Designing a minibinder for a Roseiflexus acetyltransferase

Our target is a GCN5-related N-acetyltransferase from Roseiflexus, with the sequence: MEIRVATAADAQALAWLNATFNGVQMSPQRMAEQLARCSGIESALIAYHGDDAIGFACLRLIPWLCYDVMYAELTELFVVEAFRRRGVASALVARAERMARAAGATELRILTGRDNVAAQAFYQALGYEDEDEMLMIRHL

The starting binder is: MVEEFKRRLRELYGKLPAKELSELALKYLEEVVEEGNEEDIREMAKFIGRILIELHKKGEITAEQFKKFAVELFELSGDSFR

Modelled complex:
């Protein structure tokens, strides 16, 4: 298994993974455009088994205006069903953590569903803590 | 199937050693993954996750055991990571 930061060369694989996970249809060309737009803001980590894309994670890593550290958030994490139970998810998270730390972040943030207890247990087992904050949204 | 497995786990909670209970729960999930639908898998995974978190919080399984079981639960369920 190899994990690398996605480039335009990975756009087709990443578009397929994203469609499988999020149900968002995007051409390889559109995905390459999105990767370019996100340069310096959000990266995709992609895991390969040989030539097969088997999972990805997204890391948002941006300056914070009011704090002297980088803001880091894990925004996506997905492993294809056939490659589960092989430590791919843990490896993707570990790579994202190393990248965030190297960039000057002191924490990596994750949003997960209140009813997604399996994900909560997974992140808790990796050392993540439940924050006493609430996400509130308004539709525009 | 899911309701029977949940009932059995509730009955054994506090009666089996926590490690054995966790292992049994994951074996039940494997059966649900093989024979059940997505909704059943999600329901069972949520139930088991609550057991593991509680056992860990009470110190009845070690941090190493919790990590092993929680990672296996997460990967078996195959659900959204968000």
């Amino acid at each position: 298994m190899e994990i690398r930061v996605a480039t335009a060369a990975d756009a087709q694989a990443l578009a397929w993974l994203n469609a499988t996970f999020n149900g968002v249809q995007m051409s390889p060309q559109r995905m390459a455009e999105q990767l370019a737009r996100c340069s310096g803001i959000e990266s995709a980590l992609i895991a390969y088994h040989g030539d097969d894309a088997i999972g990805f994670a997204c890391l948002r890593l941006i300056p914070w205006l009011c704090y002297d550290v980088m803001y880091a958030e894990l925004t996506e994490l997905f492993v294809v069903e056939a490659f589960r139970r092989r430590g791919v998810a843990s490896a993707l998270v570990a790579r994202a953590e190393r990248m965030a730390r190297a960039a000057g972040a002191t924490e990596l943030r994750i949003l997960t569903g209140r009813d997604n207890v399996a994900a909560q247990a997974f992140y808790q087992a990796l050392g993540y803590e439940d924050e006493d904050e609430m996400l509130m949204i308004r539709h525009l | 199937m899911v309701e029977e497995f949940k009932r059995r786990l509730r009955e054994l909670y506090g009666k089996l050693p926590a490690k054995e209970l966790s292992e049994l729960a994951l074996k039940y999930l494997e059966e649900v993954v093989e024979e059940g639908n997505e909704e059943d898998i999600r329901e069972m995974a949520k139930f088991i996750g609550r057991i593991l978190i509680e056992l860990h919080k009470k110190g009845e399984i070690t941090a190493e055991q919790f990590k092993k079981f929680a990672v296996e639960l997460f990967e078996l369920s195959g659900d959204s990571f968000r």

The structures and binding effects here, however plausible, are computed predictions rather than measurements.

We begin by changing binder phenylalanine 66 to methionine and aspartate 79 to glutamate. Phe66 rests against target Ala121, Gln124 and Ala125, while Asp79 grazes target Arg84. The pair likely disfavors complex formation, so the starting design remains our best so far, the reference. No reliable pose emerges, though the small alanines may suit a broad ring better than a flexible chain.

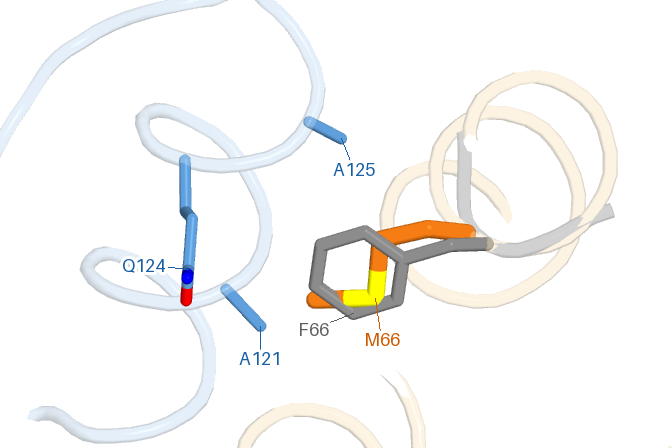
Phenylalanine 66 to methionine, with the old side chain gray, the new one orange, and target Ala121, Gln124 and Ala125 blue. Each close-up shows one of several predicted models, with close polar atoms joined by dashes; the text follows the consensus of the predictions, so the two can differ.

Now we look at glutamate 72 to arginine and glycine 78 to isoleucine. Glu72 forms a salt bridge with target Arg85, and Gly78's backbone hydrogen-bonds to target Arg84. The predicted call is little change in binding, and the reference stays. Arg72 finds no lasting partner and two polar contacts disappear elsewhere, but Ile78 leans on Arg84, perhaps compensating.

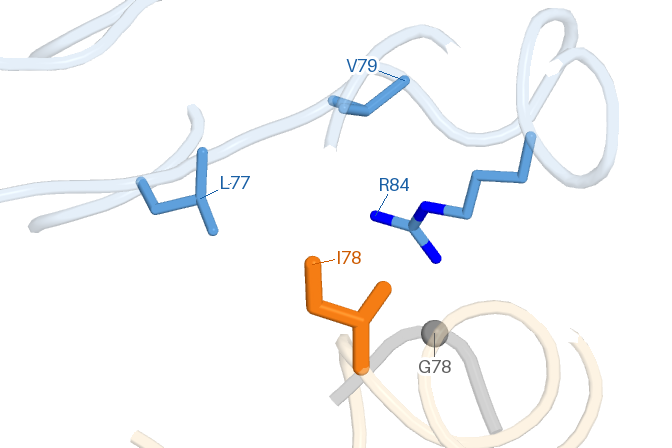
Glycine 78 to isoleucine, with target Leu77, Val79 and Arg84.

Next come arginine 50 to glutamate and serine 80 to asparagine. Arg50 touches target Val117, and Ser80's backbone hydrogen-bonds to target Asn116. The prediction places this candidate above the reference, and both substitutions carry forward. Glu50 still touches Val117, Asn80 has no stable contact, and binder Glu75 gains a backbone hydrogen bond to target Arg84. These contacts do not clearly explain the gain.

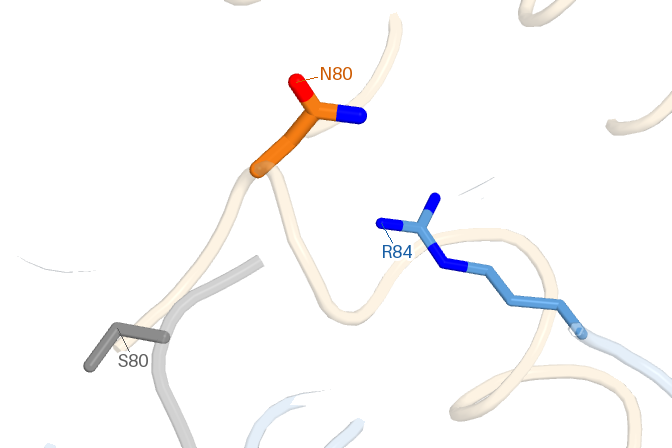
Serine 80 to asparagine near target Arg84, with the old binder laid onto the new pose.

Consider glutamate 72 to tyrosine, leucine 73 to phenylalanine and glutamate 75 to aspartate. Glu72 pairs with target Arg85, Leu73 meets target Ala118, and Glu75 hydrogen-bonds to the backbone of target Arg85, Arg86 and Ala89. Predicted affinity sinks far below the reference. The complex cannot be modelled confidently, so added bulk and shortened reach are both only suspects.

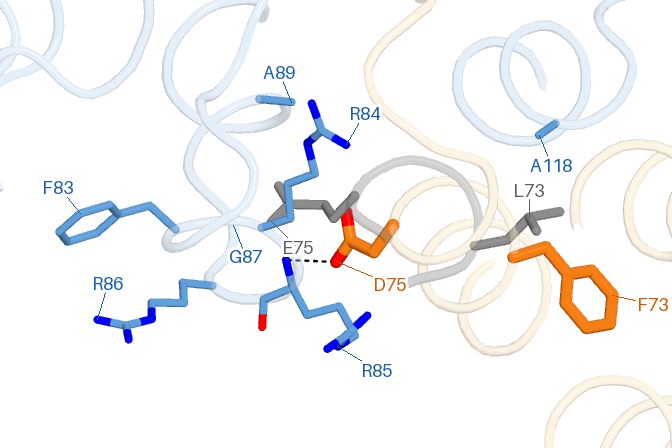
Glutamate 75 to aspartate and leucine 73 to phenylalanine, with target Arg85, Arg86, Ala89 and Ala118.

Take lysine 46 to phenylalanine and leucine 76 to valine. Lys46 makes a salt bridge with target Asp115 and touches Val117, while Leu76 lies against target Arg85. Once these are introduced, the binder is predicted to be weaker. Val76 keeps its partner, and Phe46 contacts target Asp115, Asn116 and Ala118. A ring cannot pair with a charge, which may be the cost, although binder Glu75 also loses its bond to target Arg84.

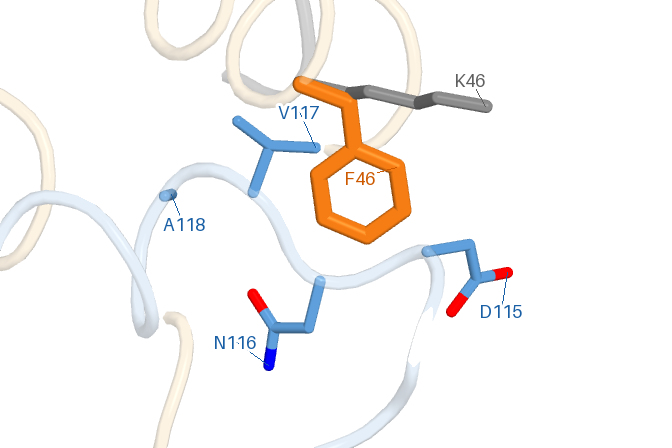
Lysine 46 to phenylalanine, with target Asp115, Asn116, Val117 and Ala118.

We turn to glycine 49 to alanine, isoleucine 53 to methionine and glutamate 75 to aspartate. Gly49 brushes target Val117, Ile53 meets target Ala121, and Glu75 grips the target's Arg85 loop. Under these substitutions, predicted affinity goes down. Ala49 takes over from binder Glu50 against Val117, and Met53 retains Ala121. Asp75 bonds only to the backbone of target Gly87, suggesting that an acid one carbon shorter reaches less of the loop.

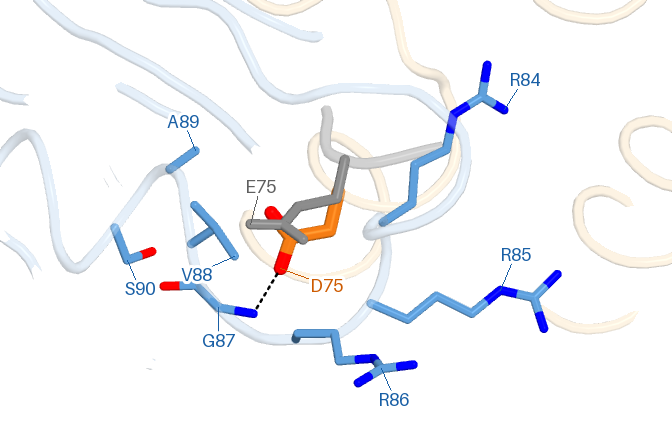
Glutamate 75 to aspartate, with the target stretch from Arg84 to Ser90.

Here we change phenylalanine 74 to alanine and arginine 82 to glutamate. Phe74 nestles among target Leu77, Ala89, Ala119 and Phe122, and Arg82's backbone hydrogen-bonds to target Asn116. The pair likely disfavors complex formation. Ala74 reaches only Phe122, leaving a hydrophobic pocket underfilled. Glu82 gains backbone bonds but sits near target Glu76, so repulsion may contribute too.

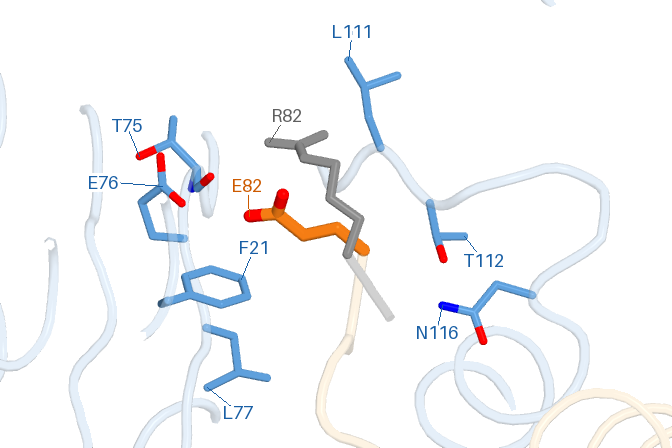
Arginine 82 to glutamate, with target Phe21, Glu76, Thr112 and Asn116.

Now look at glutamate 30 to aspartate, glycine 78 to proline and phenylalanine 81 to methionine. Glu30 pairs with target Arg85, Gly78 grazes target Arg84, and Phe81 touches target Asn116. The predicted call is enhanced binding, and all three enter the reference. Asp30 and Pro78 keep those contacts, while Met81 lies along target Thr75, Glu76 and Leu77 and bonds through its backbone to Thr112. Flexible methionine may fit this strand better, and proline may steady the binder's loop.

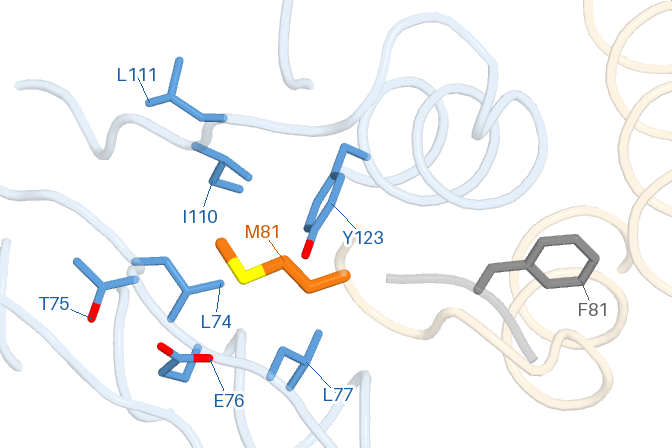
Phenylalanine 81 to methionine, with target Thr75, Glu76 and Leu77 and the old binder laid onto the new pose.

Our next candidate combines phenylalanine 66 to asparagine, alanine 70 to glycine and phenylalanine 74 to isoleucine. Phe66 and Ala70 both meet target Ala121, and Phe74 fills its pocket. The prediction places it far below the reference. Asn66 keeps only target Ala125, Gly70 makes just glancing contact, and Ile74 loses target Leu77 and Ala89. Hydrophobic coverage seems to shrink, and glycine may also loosen the binder's helix.

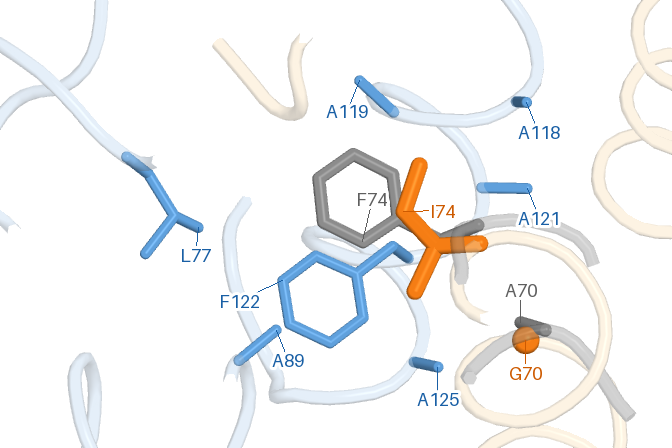
Phenylalanine 74 to isoleucine and alanine 70 to glycine, with target Leu77, Ala89, Ala121 and Phe122.

Then we have glutamate 50 to methionine and phenylalanine 74 to lysine, replacing residues that touch target Val117 and the Phe122 pocket, respectively. Predicted affinity falls well below the reference. Met50 retains Val117, but Lys74 contacts only target Ala119 and Phe122. A charge in these oily surroundings is plausibly expensive.

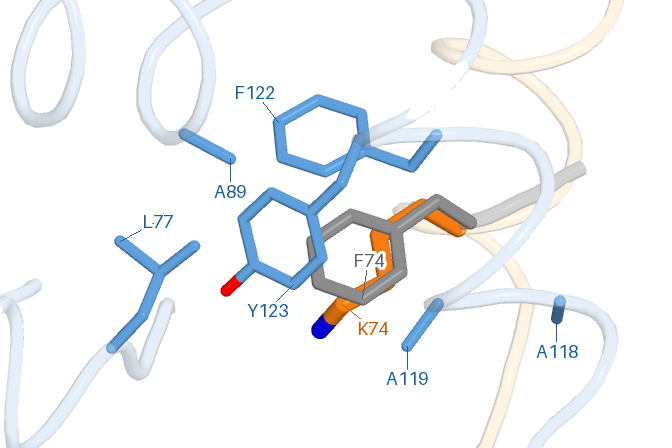
Phenylalanine 74 to lysine, with target Leu77, Ala89, Ala119 and Phe122.

Consider lysine 46 to histidine and alanine 70 to tryptophan. Lys46 pairs with target Asp115, and Ala70 sits against target Ala121. With both introduced, the binder is expected to be much weaker. No dependable pose is found. Tryptophan may not fit where two helices approach so closely, and mostly neutral histidine is a poor partner for aspartate.

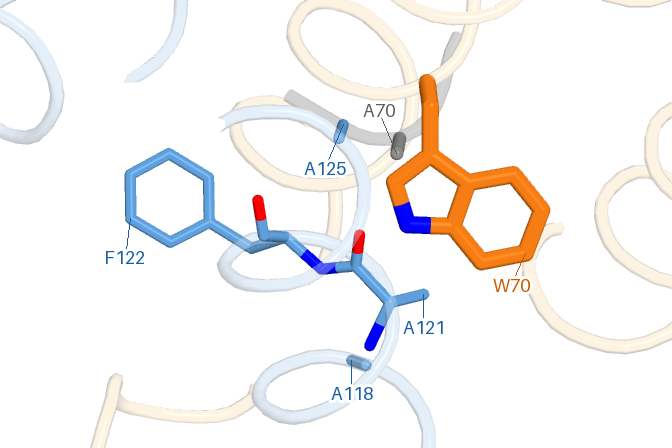
Alanine 70 to tryptophan, with target Ala118, Ala121, Phe122 and Ala125.

We move to glutamate 72 to aspartate and asparagine 80 to tyrosine. Glu72 pairs with target Arg85, while Asn80 now touches target Phe78 and bonds to the backbone of Val79. Under these substitutions, predicted affinity goes up, and this becomes the reference. Asp72 preserves the salt bridge, and Tyr80 spreads across target Phe21, Leu77, Phe78, Val79 and Arg84. Covering that largely hydrophobic patch probably helps.

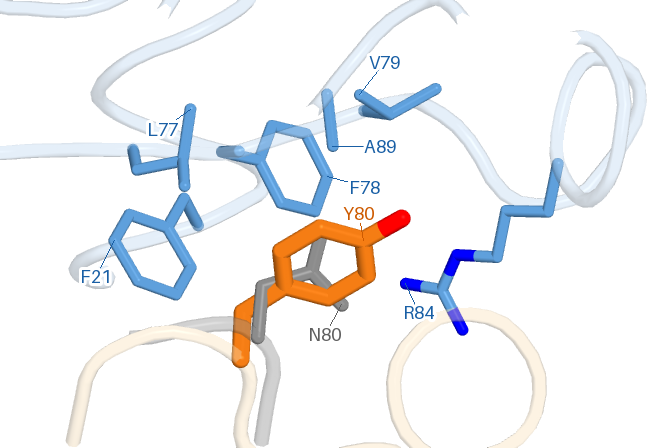
Asparagine 80 to tyrosine, with target Phe21, Leu77, Phe78, Val79 and Arg84.

Next are isoleucine 53 to leucine, leucine 76 to tyrosine and tyrosine 80 to asparagine. Ile53 touches target Ala121 and Gln124, Leu76 meets target Arg85, and Tyr80 covers the patch just described. The combination likely favors complex formation, and we carry all three forward. Leu53 keeps Ala121, Tyr76 hydrogen-bonds to target Arg84 and Arg85, and binder Glu38 gains a salt bridge with Arg84. Asn80 now bonds to target Leu77, Thr112 and Tyr123. This polar network may outweigh the lost ring, so the preference at position 80 seems to depend on its neighbors.

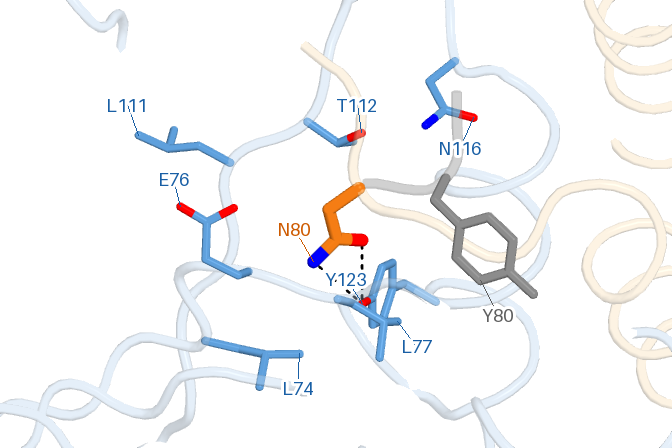
Tyrosine 80 to asparagine, with target Leu77, Thr112, Asn116 and Tyr123.

Now we examine alanine 45 to phenylalanine and glutamate 75 to aspartate. Ala45 skims target Ala118, and Glu75 bonds to the backbone of target Arg85, Arg86 and Gly87. The predicted call is sharply reduced binding. Phe45 adds no real contact, Asp75 loses Arg86, and binder Glu38 and Tyr76 lose their bonds to target Arg84. Again, shorter reach may be unsettling the network.

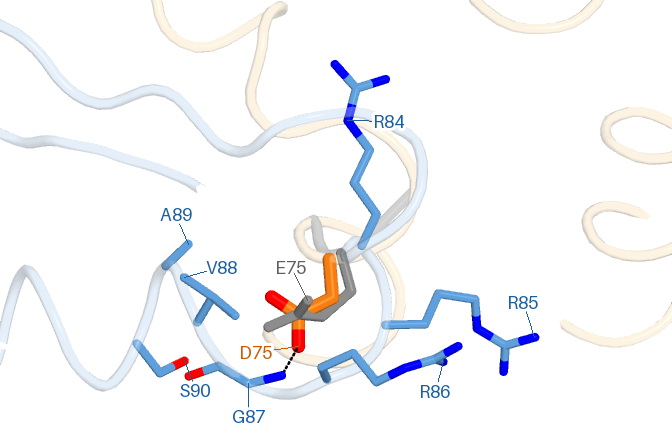
Glutamate 75 to aspartate, with target Arg84, Arg85, Arg86 and Gly87.

Take lysine 46 to histidine and glutamate 50 to aspartate. Both original residues touch target Val117, and Lys46 also pairs with target Asp115. The prediction puts this candidate far beneath the reference. Asp50 keeps Val117, but His46 trades the salt bridge for a bond to Asp115's backbone, and binder Glu38 loses target Arg84. The missing charge pairs are a plausible cause.

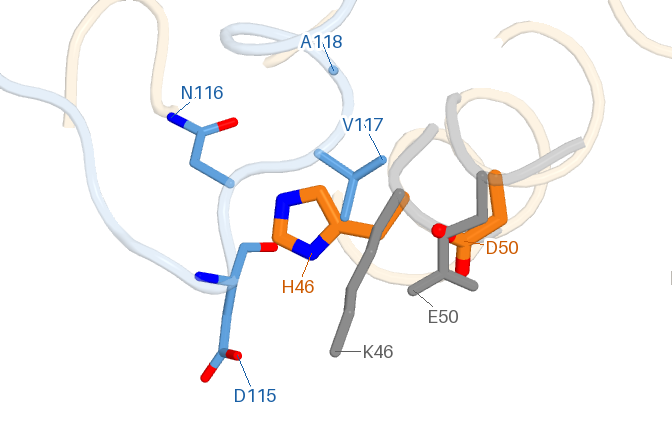
Lysine 46 to histidine and glutamate 50 to aspartate, with target Asp115, Asn116 and Val117.

Consider alanine 70 to proline and phenylalanine 74 to tyrosine. Ala70 meets target Ala121, and Phe74 occupies the pocket beside target Phe122. Predicted affinity drops far below the reference, and no trustworthy pose emerges. Proline may distort the binder's helix, while tyrosine would bring a hydroxyl into a nonpolar space.

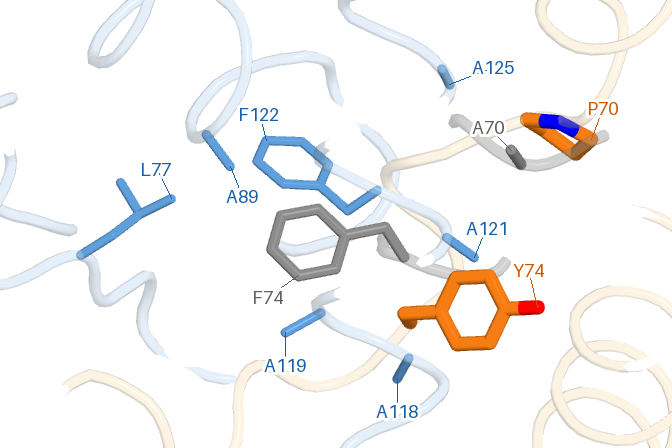
Phenylalanine 74 to tyrosine and alanine 70 to proline, with target Leu77, Ala89, Ala121 and Phe122.

The best design overall is therefore the candidate that introduces Leu53 and Tyr76 and restores Asn80. It also carries Asp30, Glu50, Asp72, Pro78 and Met81. It is predicted to bind far better than the start, with a confidently modelled interface.

Its sequence is: MVEEFKRRLRELYGKLPAKELSELALKYLDEVVEEGNEEDIREMAKFIGEILLELHKKGEITAEQFKKFAVDLFEYSPDNMR

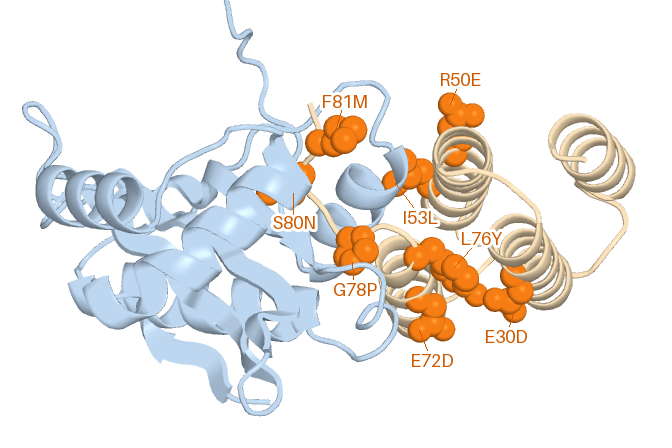
The final complex, with the target pale blue, the binder pale orange, and side chains that differ from the start as orange spheres.

So what does this target want? Substitutions always come in groups here, so each lesson is an inference. The predictions favor a hydrophobic face on the binder: Phe74 in the pocket of target Leu77, Ala89, Ala119 and Phe122, with Phe66 and small Ala70 against the target helix around Ala121.

They also favor specific polar partners. Binder Glu75 supplies a long acid for the backbone of target Arg85 to Gly87, and Lys46 a positive charge for target Asp115. Binder Asp30, Glu38 and Tyr76 engage target Arg84 and Arg85. The binder's tail is more adaptable, with Pro78 resting on target Val79, and Asn80 and Met81 hydrogen-bonding around target Thr112.

The predictions argue against shortening binder Glu75, removing the charge at 46, putting glycine, proline or bulk at 70, and giving up the phenylalanine at 66 or, especially, 74.